User: How can a nanobody grip a mostly helical surface where leucines, prolines and a methionine lie among polar side chains? The target is an HTH arsR-type domain-containing protein.

Target sequence: MKTPTMPMASELNLTTVCNALGDPVRMKIAHCLASSGEKNCSAFEVDHISKSTLSHHIKILREAGLIRPRIEGKQHFYSLRKEDLNSRFPGLVELILNTTEEYVH

Starting nanobody: QVQLQESGGGLVQAGGSLRLSCAASAAISSFVFTGWYRQAPGKERAAAAAALGGSTTAAADSVKGRFTISRDNAKNTVYLQMNSLKPEDTAVYYCAAVRRRPGGEAYWGQGTQVTVSS

Predicted structure:
Amino acid sequence: MKTPTMPMASELNLTTVCNALGDPVRMKIAHCLASSGEKNCSAFEVDHISKSTLSHHIKILREAGLIRPRIEGKQHFYSLRKEDLNSRFPGLVELILNTTEEYVH
Amino acid sequence: QVQLQESGGGLVQAGGSLRLSCAASAAISSFVFTGWYRQAPGKERAAAAAALGGSTTAAADSVKGRFTISRDNAKNTVYLQMNSLKPEDTAVYYCAAVRRRPGGEAYWGQGTQVTVSS
């Protein structure tokens, strides 16, 4: 079975979510999903990251409850759990979308 | 065990400015998140502006361009510069911080009242 796990909305906590966002790669992924909607893993533009390293970052974001998977054939799509995050942490998704600092590549 | 202390709130006329300070009892580098939440009367506490991860900052749409978050690492202090204040900015403002580790708790200050008169 390849269905990724993610927490129920009631299990989300701010500390886990913030720590998941505490990495430049994961913050870049979250911002991309917040601004562009659902994306395939291959669409993330992250430099010098192996497929296994990217998968690790995706796992962290999914298990923290920031993203949800959708599997279509062999492709994995991800989207931000906007409704759950807005309900539990009002303003957080808006902050992710409005990131104003440049990331160092 | 981490204490956050806000200061700088008060009464100000619409169009005015205030600078909120949040002094932390631990180094700012020990936090993955430092930010300001606000709770207006009858509303839920919601994020206004934050520093996320390393050097990333952001602000809510309602305050974007008017509120700027900054920090002074030597003083372990986070600031919120609030310009062009509007009556709808009236709220209790809370400093919040999250430690750089999974499973910990968020730390909150006691809150400071900001009142913007028309």

Model: In general, it has to bury the greasy groups while leaving the polar ones with water or a hydrogen-bond partner. All structures and outcomes here come from computation, not measurement. Numbering runs sequentially along each chain, with no antibody scheme. Mutations are always in the binder, and each variant is compared with the parent, the best design so far.

User: What does F33→I + L52→I + R100→E do?

Model: It is predicted to impair binding. CDR1 loses a ring, CDR2 gains a beta-branched residue and a CDR3 charge is reversed. Neither the start nor this variant docks reliably, so contacts cannot explain the difference.

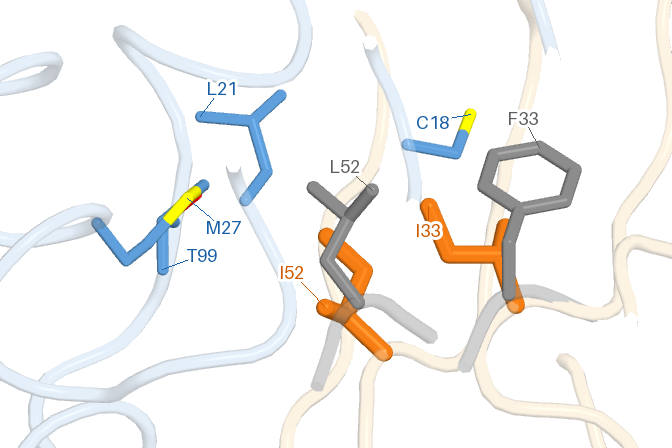
L52→I and F33→I near target C18, L21, M27 and T99, with old side chains gray, new ones orange and target residues blue. Dashes in these pictures mark polar contacts in a single prediction; the text follows the consensus of the predictions, so the two can differ.

User: And G53→A + P102→A + G104→Q?

Model: This variant comes out behind in the prediction. Replacing two glycines and a proline could change the shapes open to CDR2 and CDR3, but there is no dependable pose to check.

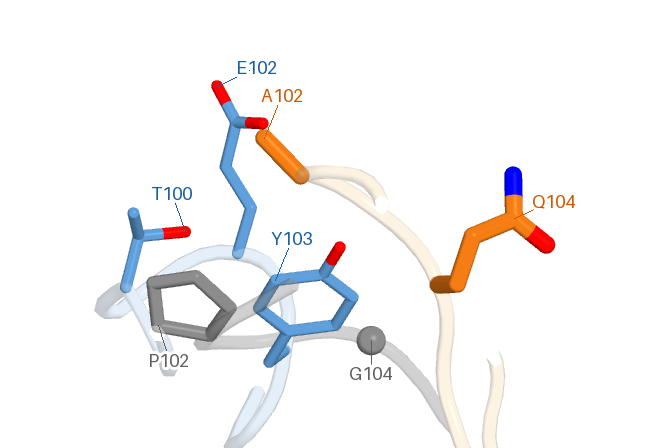
G104→Q and P102→A with target T100, E102 and Y103, the parent overlaid on the new pose.

User: What about A58→V?

Model: By the model, it is less likely to bind. Valine adds nonpolar bulk to CDR2, and the binder's placement stays uncertain.

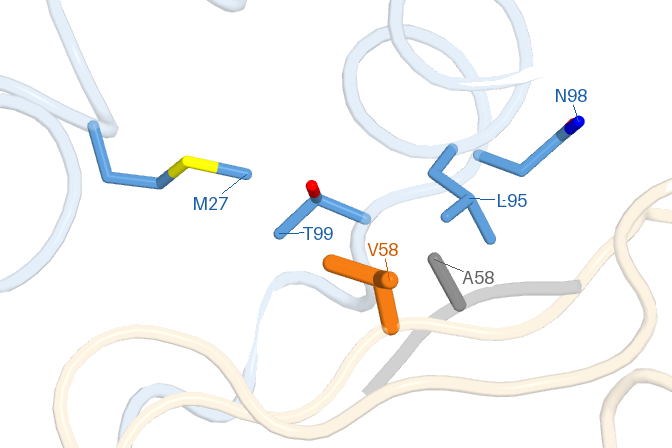
A58→V with target M27, L95, N98 and T99.

User: How does V32→L + S55→E + R100→K fare?

Model: The prediction puts it behind the start. It lengthens a CDR1 side chain, adds an acid to CDR2 and keeps the positive charge in CDR3, without yielding a clear interface.

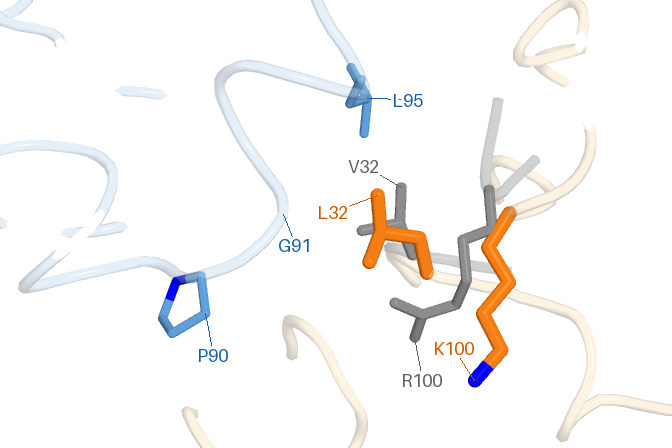
V32→L and R100→K with target P90, G91 and L95, the parent overlaid on the new pose.

User: And T56→L + A58→S + V98→Y?

Model: Together they are predicted to impair binding. CDR2 loses one hydroxyl and gains another, while CDR3 acquires an aromatic ring. Docking is too uncertain to suggest a cause.

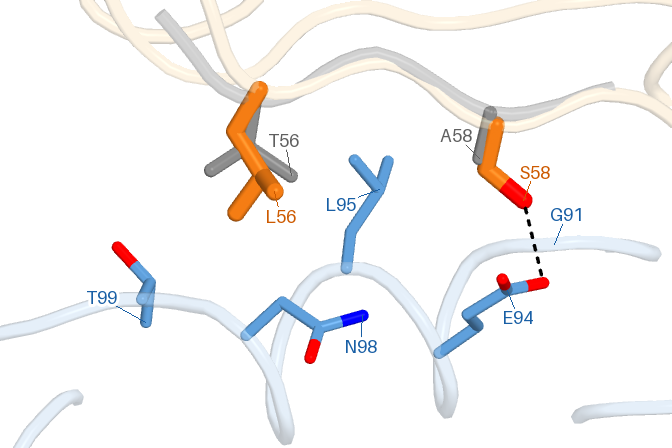
A58→S and T56→L with target E94, L95 and N98, the parent overlaid on the new pose.

User: What does P102→A do alone?

Model: It comes out behind in the prediction. Proline restricts the backbone, so alanine may loosen CDR3, though no trustworthy contacts support that inference.

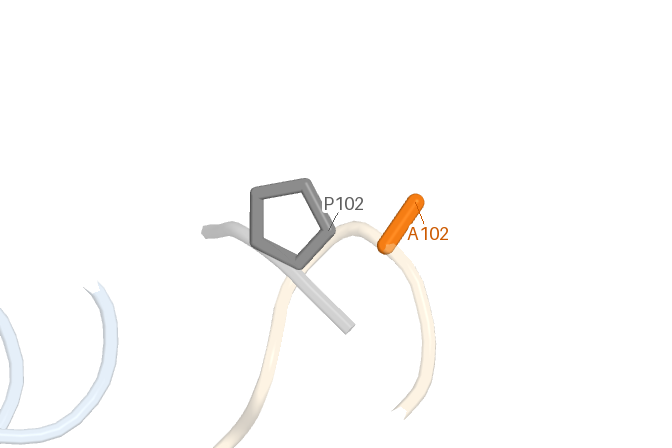
P102→A, with the parent overlaid on the new pose and no target residue near enough to draw.

User: And V32→Q?

Model: The model makes this variant less likely to bind. A compact hydrophobic side chain in CDR1 becomes a longer polar amide, again with no settled pose. The start remains the parent.

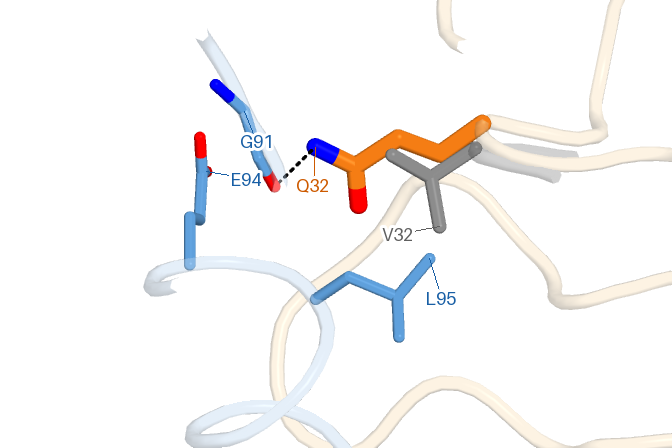
V32→Q with target G91, E94 and L95, the parent overlaid on the new pose.

User: What about L52→F + T56→I + E105→T?

Model: It is predicted to improve binding greatly, and becomes the parent. A defined pose now appears. In CDR2, F52 lies against target L21, M27 and L92, and I56 meets target M27 and T99. A broad ring and a side chain without threonine's hydroxyl plausibly suit this largely hydrophobic patch. In CDR3, T105 only grazes target T15, although removing a charge could matter too. No single mutation can take the credit.

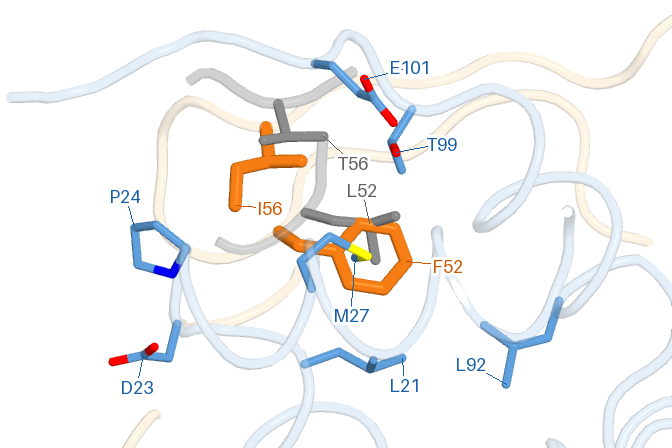
T56→I and L52→F with target L21, P24, M27, L92 and T99.

User: What does V32→Y do to this parent?

Model: It falls far behind in the prediction. The parent's V32, in CDR1, rests against target N19 and G22, and with tyrosine the reliable pose disappears. Glycine lets a neighbor approach a helix closely, so there may be too little room for a ring.

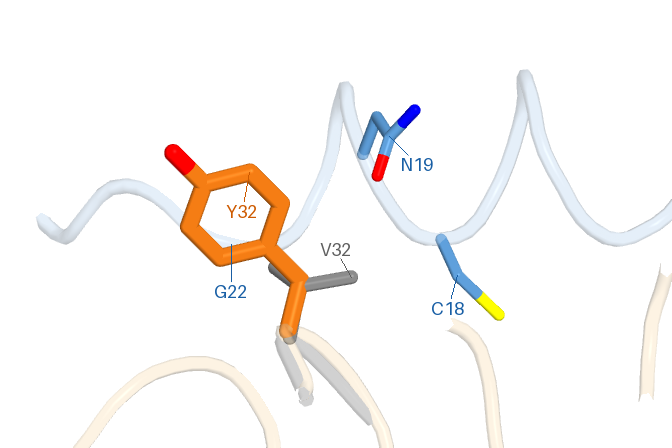
V32→Y with target C18, N19 and G22.

User: And R100→Y?

Model: Binding is much less likely, by the model. R100 in CDR3 only brushes target N19, yet exchanging its flexible, charged side chain for an aromatic one leaves no convincing pose. So light a contact does not explain so large a loss.

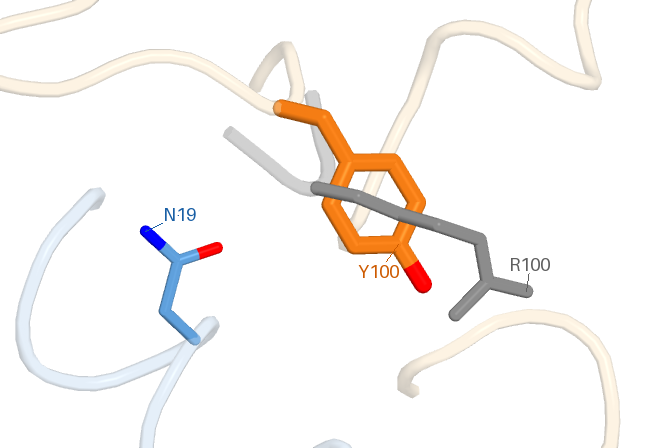
R100→Y beside target N19.

User: How about F52→A + G53→S + R99→Y?

Model: This set is predicted to impair binding severely, and the docking becomes uncertain. Alanine cannot match the reach of F52 across target L21, M27 and L92, which is a plausible cause. But binder G53 also skims target G22, and R99 has a backbone hydrogen bond with target N19, so either substitution might contribute.

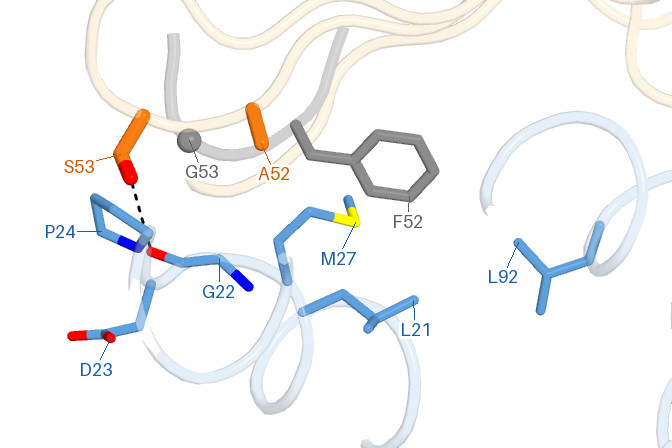
F52→A and G53→S with target L21, G22, M27 and L92.

User: What happens with F33→I + G103→A + G104→E?

Model: It comes out far behind in the prediction, with no dependable placement. In the parent, F33 sits against target C18, while G103 lightly touches target T15 and G104 has a backbone hydrogen bond with it. Losing the ring may weaken packing, and side chains on those glycines may crowd or reshape CDR3.

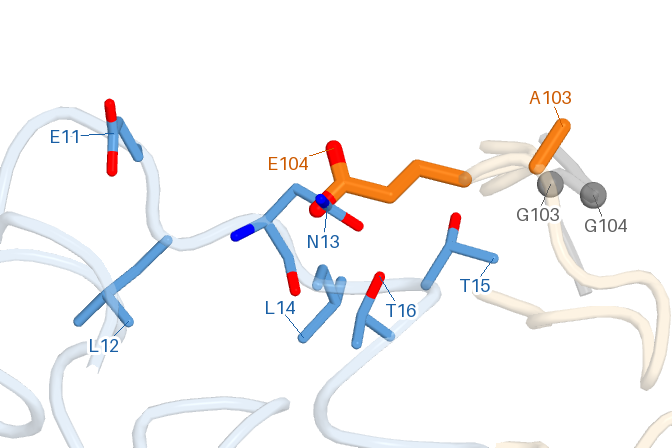
G104→E and G103→A with target N13, L14 and T15, the variant overlaid on the parent's pose.

User: And F33→Y + G53→T + G104→V?

Model: By the model, it is far less likely to bind, and its pose is unresolved. The ring facing target C18 gains a hydroxyl, and the glycines near target G22 and T15 become beta-branched. Such residues poorly tolerate the backbone angles glycine allows, which may matter, though the effects cannot be separated.

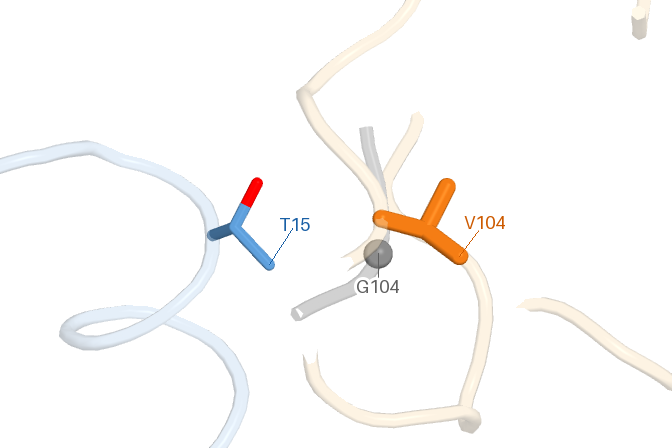
G104→V beside target T15.

User: What about V32→I + F52→L + S55→G?

Model: These mutations are predicted to impair binding sharply, leaving no clear pose. Isoleucine adds bulk where V32 meets target N19 and G22, leucine replaces the ring on target L21, M27 and L92, and S55 has no consistent contact to lose. This fits a preference for phenylalanine at binder position 52, without isolating it.

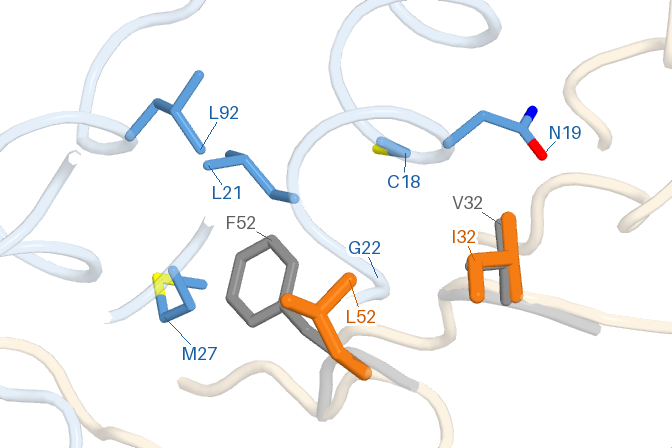
F52→L and V32→I with target N19, L21, G22, M27 and L92, the variant overlaid on the parent's pose.

User: And A106→M?

Model: It comes out far ahead in the prediction and is carried forward as the parent. A106 in CDR3 has a backbone hydrogen bond with target T15, whereas M106 lies against target F89 and P90. Methionine's long, flexible, nonpolar side chain probably molds well to those two rings.

The pose also shifts. Binder F33 gains target F89 and L95, binder V32 trades target N19 and G22 for T15, and binder A46 leaves target P90. The gain belongs to one mutation, but may arise partly from this wider rearrangement.

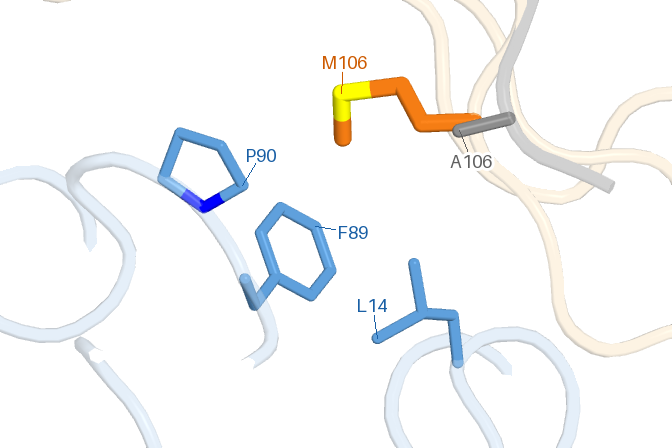
A106→M with target L14, F89 and P90, the earlier binder overlaid on the new pose.

User: How does G53→S + R100→H + G104→S fare?

Model: It is less likely to bind, by the model, so the parent stays. S53 brushes target C18 and N19 as well as the G22 that glycine reaches, and H100 grazes target N19 in addition to T15. S104 touches target L14 and T15 lightly but lacks glycine's backbone hydrogen bond with T15.

Elsewhere, binder V98 loses its packing against target T15, while binder T57 and R101 gain backbone hydrogen bonds with target T100 and T15, respectively. The additions apparently fail to offset the losses.

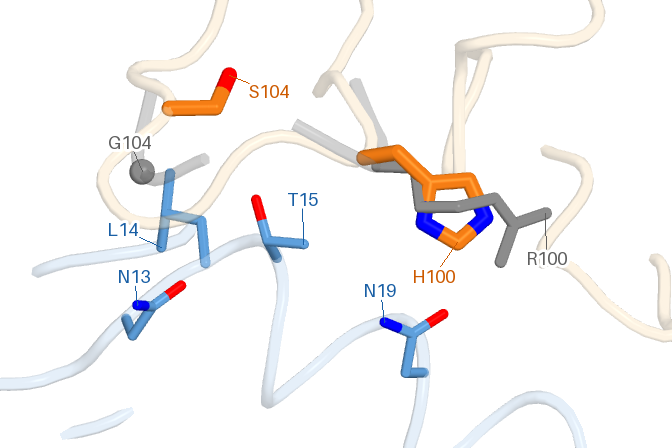
G104→S and R100→H with target N13, L14, T15 and N19.

User: Which design is best overall?

Model: The one carrying L52→F + T56→I + E105→T + A106→M. It has a confidently modelled interface and is predicted to bind far better than the start.

Its sequence: QVQLQESGGGLVQAGGSLRLSCAASAAISSFVFTGWYRQAPGKERAAAAAAFGGSITAAADSVKGRFTISRDNAKNTVYLQMNSLKPEDTAVYYCAAVRRRPGGTMYWGQGTQVTVSS

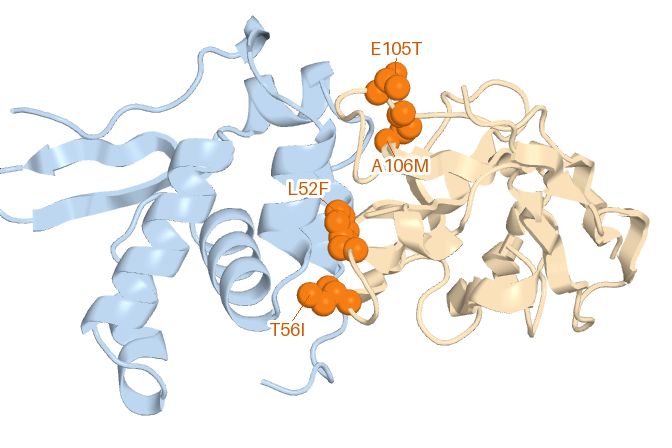
The whole final complex, with the target pale blue, the binder pale orange and side chains that differ from the start as orange spheres.

User: So what does this target want from a binder?

Model: The predictions favor hydrophobic coverage from all three loops. In CDR2, that means an aromatic F52 on target L21, M27, L92 and L95, and an aliphatic I56 across target G22 to P24 and M27. In CDR3, they favor a long nonpolar M106 on target F89 and P90. Binder V32, F33 and V98 gather around target C18, while the small A47, A50 and A58 meet target L95.

Hydrogen bonds involving backbone complete the modelled interface. Binder T57 and A59 pair with the main chain of target T100 and N98, framework Y37 and K64 reach the backbone of target P90 and N98, and binder R99 and G104 bond with target T15.

The clearest things to avoid are tyrosine at binder position 32 or 100 and, on the starting design, V32→Q, A58→V and P102→A, each unfavorable alone. The predictions also favor keeping F33, F52, G53 and G104, although that evidence comes only from combined mutations.